# Editing a nanobody against a cyanobacterial anti-sigma factor antagonist

The starting design was a 117-residue nanobody (VHH), modelled against an anti-sigma factor antagonist from Cyanophyceae. All structures here were computed, and every verdict on binding came from a prediction about the interface, with nothing measured.

Target sequence: MPPIATNSIVKVVRPSDSLNGNKINSFLKEVSEAISTETKAVLINLQDVIFMDSSGLGAIVSAFKTVCSVGVRFAICSINDQVKMLFELTGMDQVFDIFADQDEFVSKVLLS

Starting nanobody: QVQLQESGGGLVQPGGSLRLSCAASGSITSIDTVGWYRQAPGKQREPVAISFGSGITFYAEPVKGRFTISRDNAQNKVYLQMNSLKPEDTAVYYCWLYSSSTRSSSWGQGTQVTVSS

Residues are numbered sequentially along each chain, without an antibody numbering scheme. The nanobody covered a helical stretch of the target, from Asp81 to Leu89, and a neighbouring loop around Ile50 to Asp53. Its framework residues Tyr37 and Pro47 lay against the target's Met85, while CDR2 placed Ile50, Phe52 and Phe58 among the nearby hydrophobic side chains. Thr33 in CDR1 and Trp96, Tyr98, Arg103 and Ser105 in CDR3 covered the more polar end of the site.

Each variant was made from the best design so far, the current lead, and compared with it.

## F58Y + Y98K

F58Y + Y98K was predicted to be strongly deleterious. In CDR2, Phe58 had rested on the target's Ser54 and Leu86. In CDR3, Tyr98 had lain across the target's Asn80, Asp81 and Gln82, hydrogen bonding to Asn80 and the backbone of Ile50. The variant had no reliable binding pose. Losing the broad ring at 98 was a plausible cause, though the hydroxyl added at 58 may have contributed.

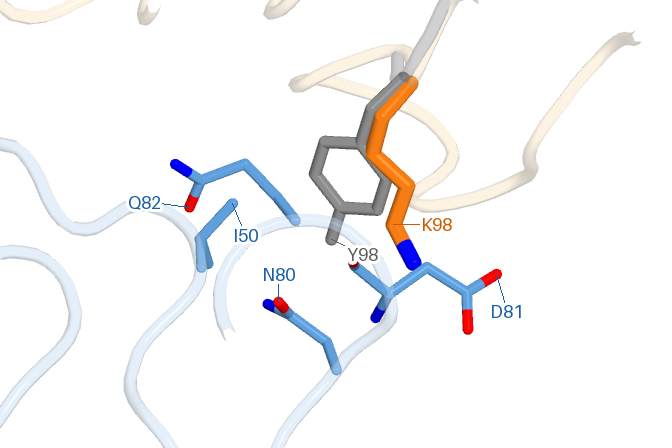
Y98K laid onto the earlier pose, with the old side chain gray, the new one orange and target residues Ile50, Asn80, Asp81 and Gln82 blue. These views use one predicted model apiece and draw its polar contacts as dashes; only those that persist from model to model count as bonds in the text.

## Y98R + S100T

With Y98R + S100T, predicted binding was sharply reduced. Ser100 in CDR3 had only grazed the target's Ile50 and Phe51, so the larger loss was probably Tyr98 with its packing and hydrogen bonds. Arginine might seem a natural partner for the target's Asp81, but no dependable complex emerged.

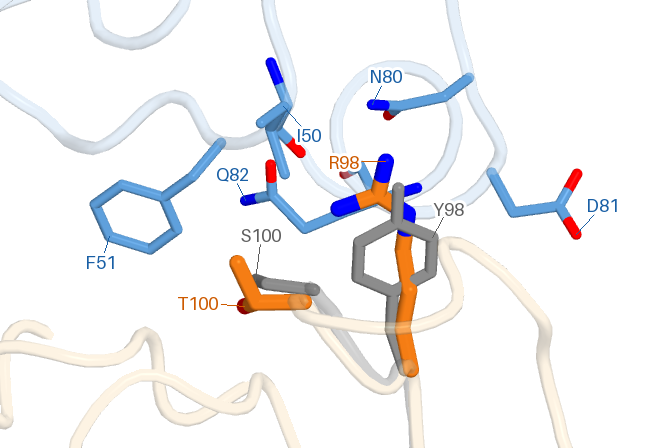
Y98R + S100T laid onto the earlier pose, near target residues Ile50, Phe51 and Asn80 to Gln82.

## T33S + Y98E

T33S + Y98E was predicted to be deleterious, and its pose was uncertain. Serine removed a methyl group from Thr33, which had touched the target's Gln82. Glutamate replaced the ring at 98 with a negative charge near the target's Asp81, a potentially repulsive pairing.

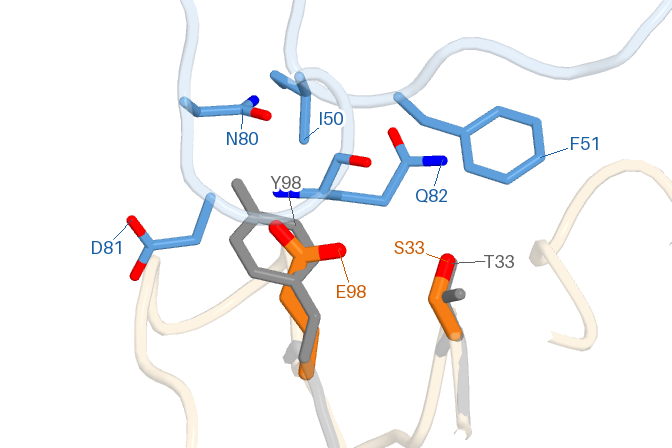
T33S + Y98E laid onto the earlier pose, beside target residues Ile50, Phe51 and Asn80 to Gln82.

## T33S

Alone, T33S was predicted to be roughly neutral. The smaller side chain hardly reached the target's Gln82, and the target's Ile50 lost its backbone hydrogen bond to Tyr98 and its contact with Arg103. Those losses carried little apparent cost, which pointed to Y98E as the problem in the previous variant. The starting design remained the current lead.

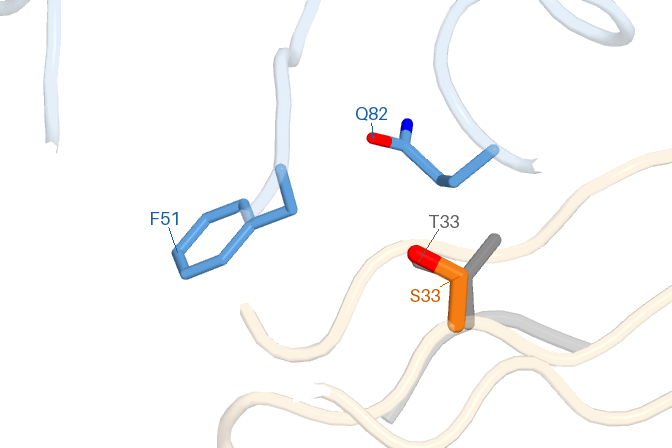
T33S beside the target's Phe51 and Gln82.

## F58V + Y98W

F58V + Y98W greatly improved predicted binding. Trp98 gave up tyrosine's hydrogen bond to the target's Asn80, but kept the one to the Ile50 backbone and still covered Asn80, Asp81 and Gln82. Tryptophan offers a wider flat surface along with a hydrogen bond donor, which may have suited this patch. Val58 met the target's Leu89, where phenylalanine had met Ser54 and Leu86.

The gain could not be divided between the two substitutions. Both were carried forward in the new current lead.

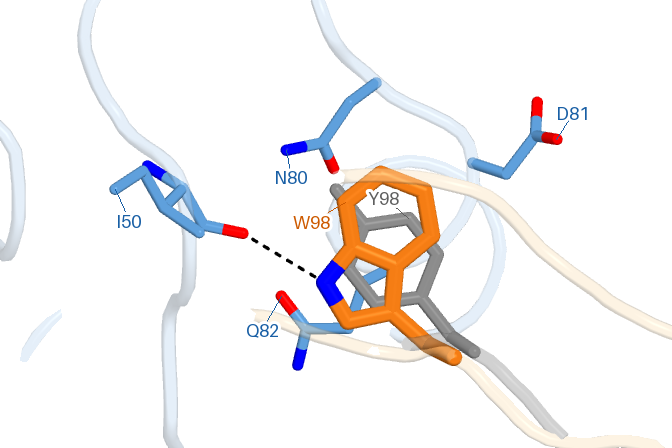
Y98W against the target's Ile50, Asn80, Asp81 and Gln82.

## R103V

Predicted binding fell steeply with R103V. Arg103 in CDR3 had leaned on the target's Ile50, and with valine the nanobody no longer found a convincing pose. A short, branched side chain may have lacked the reach or altered the loop, though that one contact hardly explained so large an effect.

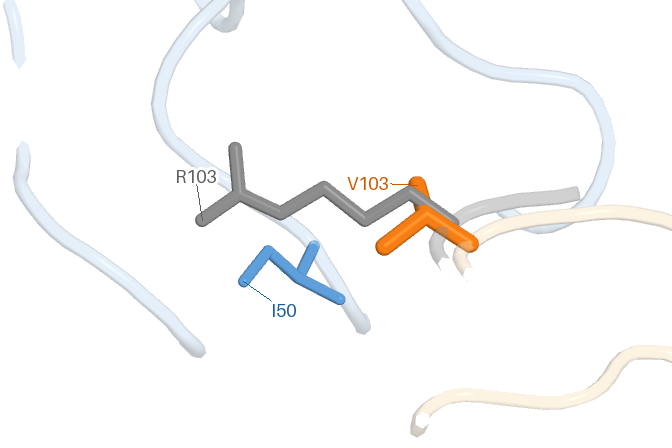
R103V near the target's Ile50.

## T33E + W98M + S100K

The combination T33E + W98M + S100K was predicted to be highly deleterious and could not be placed with confidence. Methionine lacked the ring and donor that Trp98 had presented to the target's Asn80 to Gln82 and Ile50 backbone. Charges also arrived at 33, beside the target's Gln82, and at 100, beside its Ile50 and Phe51. Any of the three could have mattered.

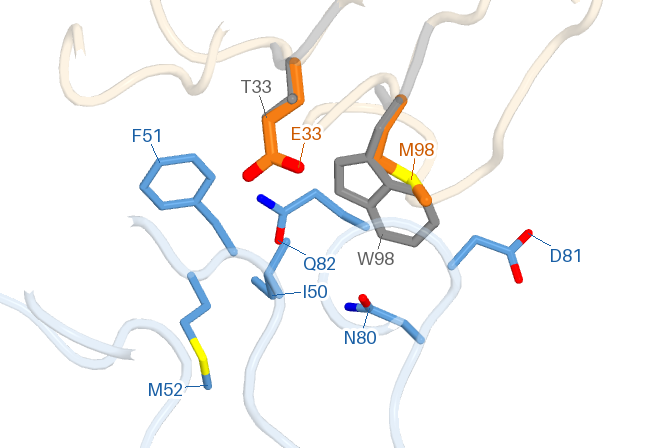
W98M and T33E laid onto the earlier pose, near target residues Ile50 to Met52 and Asn80 to Gln82.

## T33V + F52L

T33V + F52L reduced predicted binding by a wide margin, leaving no trustworthy pose. Phe52 in CDR2 had sat where the target's loop met its helix, around Phe51, Asp53 and Leu86, and leucine may have filled that space poorly. Valine also removed the hydroxyl of Thr33 next to the target's Gln82, so the cause remained ambiguous.

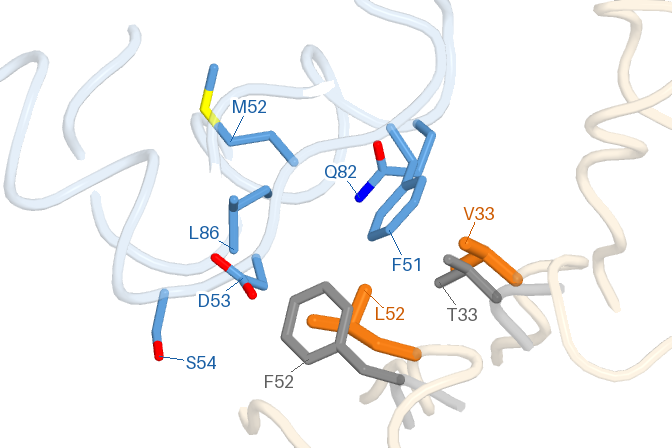
F52L + T33V among target residues Phe51 to Ser54, Gln82 and Leu86.

## G35I

G35I was predicted to be severely deleterious. Gly35 in CDR1 had made only glancing contact with the target's Met85, and isoleucine yielded no credible complex. Glycine's lack of a side chain probably left room for Met85 and the nanobody residues around it.

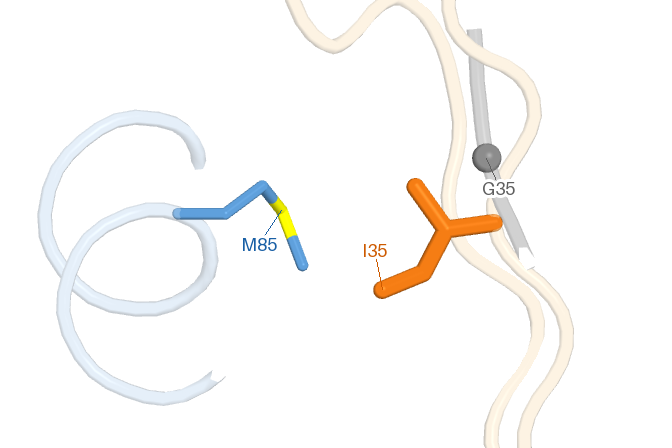
G35I next to the target's Met85.

## G35I + V58L

For G35I + V58L, predicted binding was again much reduced, with the pose unresolved. Leucine lengthened the side chain that had touched the target's Leu89. Since isoleucine beside the target's Met85 had been so costly by itself, little could be learned about Leu58.

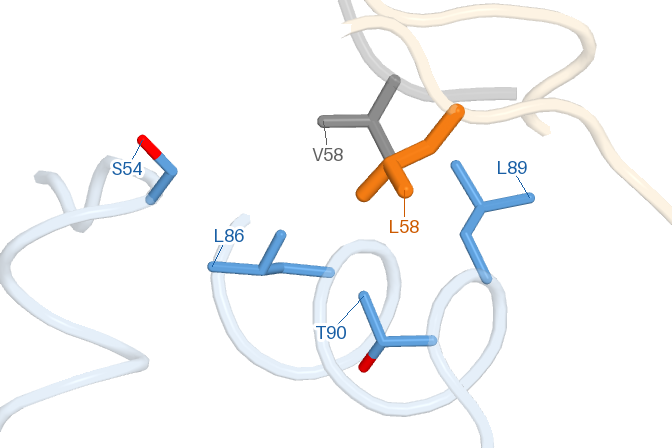
V58L near the target's Ser54, Leu86, Leu89 and Thr90.

## I56S

I56S was predicted to be beneficial. Ile56 in CDR2 had merely brushed the target's Ser54, and serine made no lasting contact, while Thr33 gained a hydrogen bond to the target's Gln82. Removing an underused hydrophobic group may have let the interface settle, but the link was indirect. This variant became the current lead.

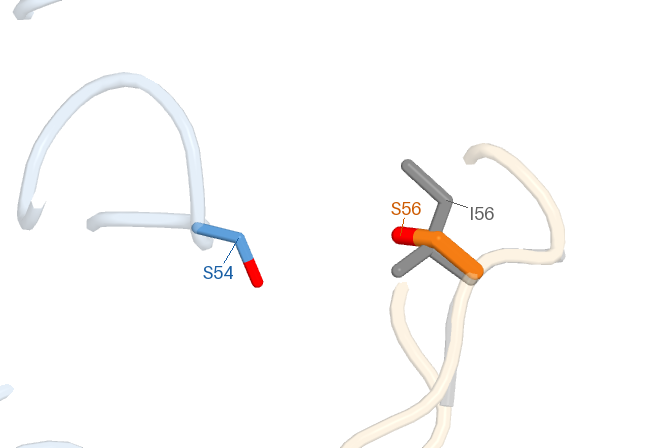
I56S beside the target's Ser54.

## I31S + T33S + S100Q

With I31S + T33S + S100Q, predicted binding was improved. Position 31 in CDR1 had no stable target contact before or after. Ser33 lost threonine's hydrogen bond to the target's Gln82 and only skimmed that residue and Phe51. The longer Gln100 lay against the target's Ile50 and Phe51, which serine had scarcely reached. Phe52 also regained contact with the target's Phe51, and Val58 picked up Leu86.

Glutamine's reach was an appealing explanation, but it was not tested alone. All three substitutions passed into the current lead.

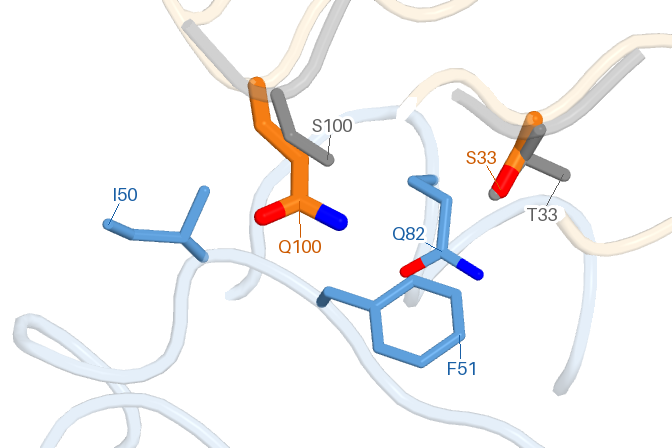
S100Q and T33S by the target's Ile50, Phe51 and Gln82.

## G35S

G35S reduced predicted binding. Like glycine, serine only just touched the target's Met85. Trp96 gained contact with the target's Asp81, but Val58 lost Leu86. Taken with the larger penalty for isoleucine, this suggested that even a small side chain at 35 disturbed the fit.

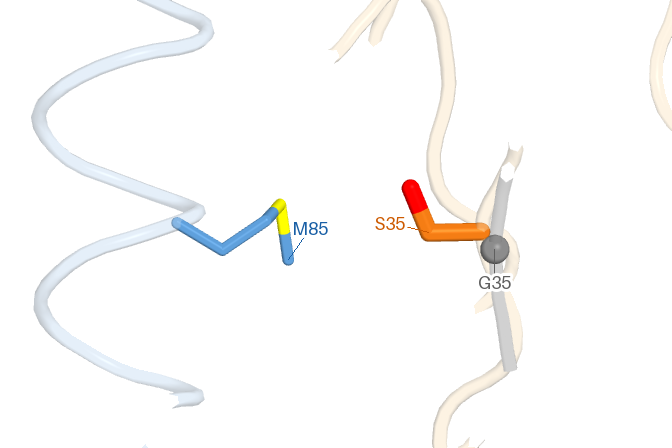
G35S next to the target's Met85.

## F52K

F52K was predicted to be very deleterious, with no well-defined pose. Lysine could in principle have paired with the target's Asp53, but it removed the ring that had also rested on Phe51 and Leu86. A flexible, charged chain was probably a poor match for those hydrophobic neighbours.

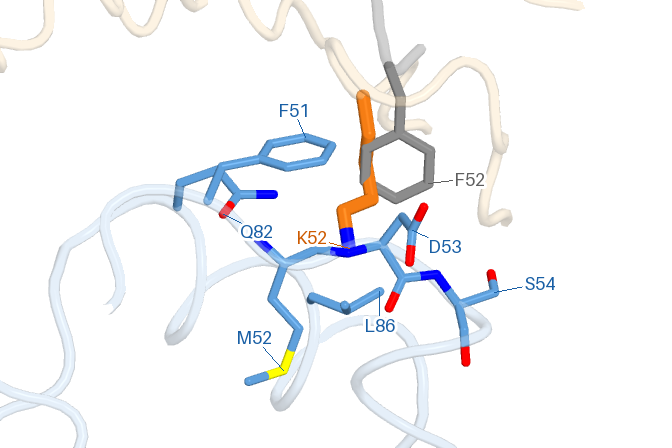
F52K laid onto the earlier pose, among target residues Phe51 to Ser54, Gln82 and Leu86.

## I50M + R103K + S105T

I50M + R103K + S105T left predicted binding essentially unchanged. The nanobody's Met50 kept isoleucine's contacts with the target's Met85 and Leu89 and added Leu86, which Phe52 lost. Lys103 still lay on the target's Ile50, and Thr105 kept the hydrogen bond to Asp81 while adding some packing. Tyr37 gained a hydrogen bond to the target's Glu88. These conservative changes seemed tolerated as a set, but the extra contacts brought no clear gain and none was carried forward.

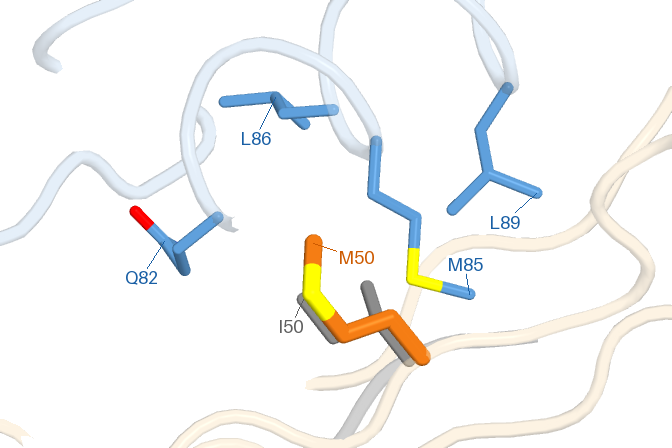
I50M against the target's Gln82, Met85, Leu86 and Leu89.

## I50P + V58S + R103P

A large drop in predicted binding followed I50P + V58S + R103P, and the pose became unreliable. The nanobody's Ile50 and Val58 had together covered the target's Met85, Leu86 and Leu89, while Arg103 had reached the target's Ile50. Serine offered less hydrophobic surface, and either proline could have distorted the backbone.

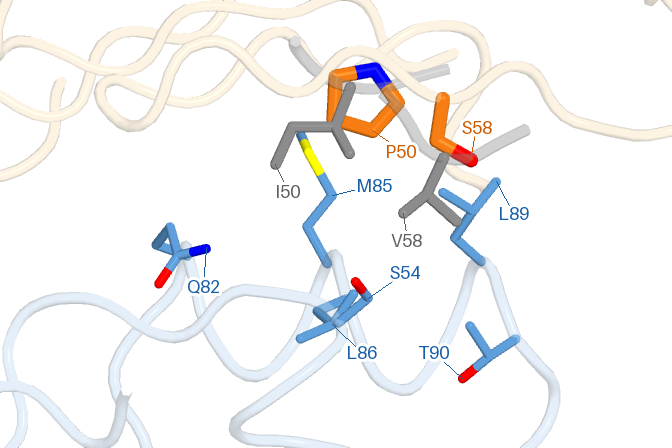
V58S and I50P near target residues Ser54, Gln82, Met85, Leu86, Leu89 and Thr90.

## F52W + Q100D

F52W + Q100D was predicted to be strongly deleterious. Trp52 kept phenylalanine's contacts and added packing and a hydrogen bond with the target's Ser54, but Asp100 lost hold of the target's Ile50 and Phe51.

The changes spread further. Trp98 gained the target's Phe51 but lost Asn80 and the Ile50 backbone hydrogen bond, and Val58 lost Leu86. Arg103 formed a salt bridge with the target's Asp17 and a hydrogen bond with Ser18. The nanobody appeared to have shifted, through either substitution or both, and its new bonds evidently did not compensate.

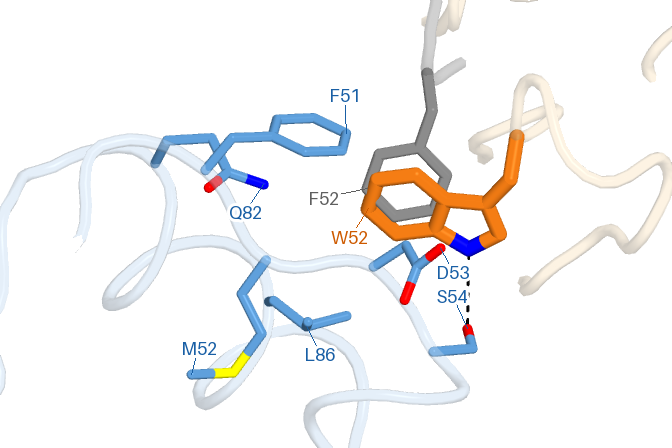
F52W among target residues Phe51 to Ser54, Gln82 and Leu86.

## V58F

V58F, which restored the original residue, greatly reduced predicted binding. Valine had touched the target's Leu86 and Leu89, whereas the ring lay on Thr90. In this background, a compact side chain apparently fitted the two leucines better. That suggested F58V had contributed to the earlier gain.

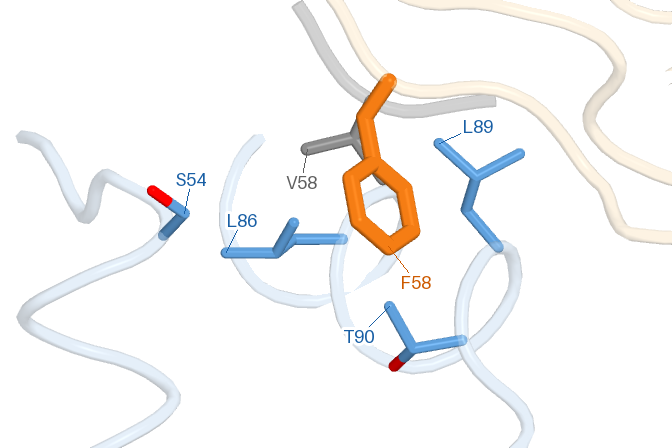
V58F near the target's Ser54, Leu86, Leu89 and Thr90.

## W98L + R103M

Predicted binding was far lower with W98L + R103M, and no firm pose remained. Leucine could not reproduce Trp98's hydrogen bond to the target's Ile50 backbone or offer a flat face to Asn80, Asp81 and Gln82. Methionine kept much of Arg103's length beside the target's Ile50 but dropped its charge. The two effects could not be separated.

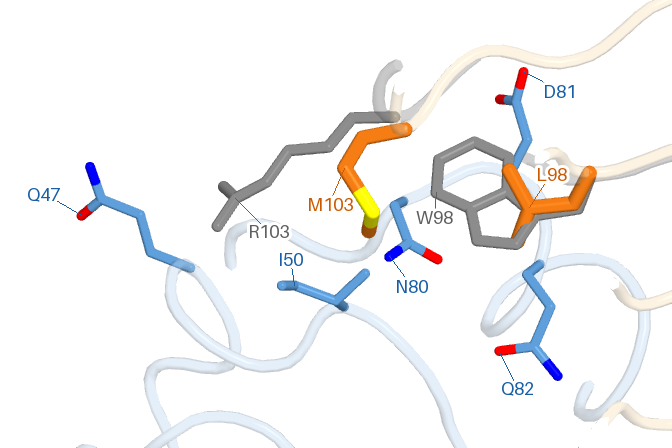
W98L + R103M laid onto the earlier pose, near target residues Gln47, Ile50 and Asn80 to Gln82.

## The overall best design

The best design carried I31S + T33S + I56S + F58V + Y98W + S100Q. Its predicted binding was far better than that of the starting nanobody, and its interface was modelled with confidence.

Final nanobody: QVQLQESGGGLVQPGGSLRLSCAASGSITSSDSVGWYRQAPGKQREPVAISFGSGSTVYAEPVKGRFTISRDNAQNKVYLQMNSLKPEDTAVYYCWLWSQSTRSSSWGQGTQVTVSS

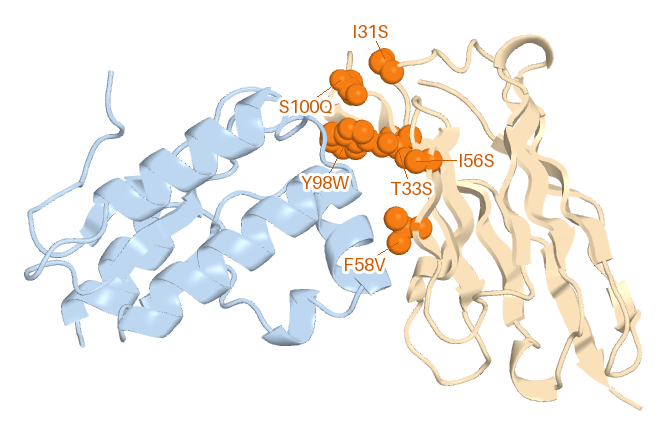
The final complex, with the target pale blue, the nanobody pale orange and the side chains that differ from the start as orange spheres.

## What this target wants from a binder

The predictions favored close hydrophobic packing over the target's Met85, Leu86 and Leu89. The nanobody supplied it with Tyr37, Pro47, Trp96, Ile50 (or methionine) and a compact Val58, while Gly35 appeared to leave needed room. Phe52 bridged the target's Leu86 and Phe51, and every variant that replaced it fared worse.

Across the target's Asn80 to Gln82, the models preferred an aromatic residue at 98 that could hydrogen bond to the target's Ile50 backbone, with tryptophan in the best design. Around it, they favored Gln100 reaching the target's Ile50 and Phe51, a long basic residue at 103, and serine or threonine at 105 bonding to the target's Asp81. Serine suited peripheral position 56 and was accepted at 31 and 33.

The predictions argued against adding a side chain at 35, a ring at 58, lysine at 52 or valine at 103. They also disfavored every variant with a charged or aliphatic residue at 98, although each of those carried other substitutions too.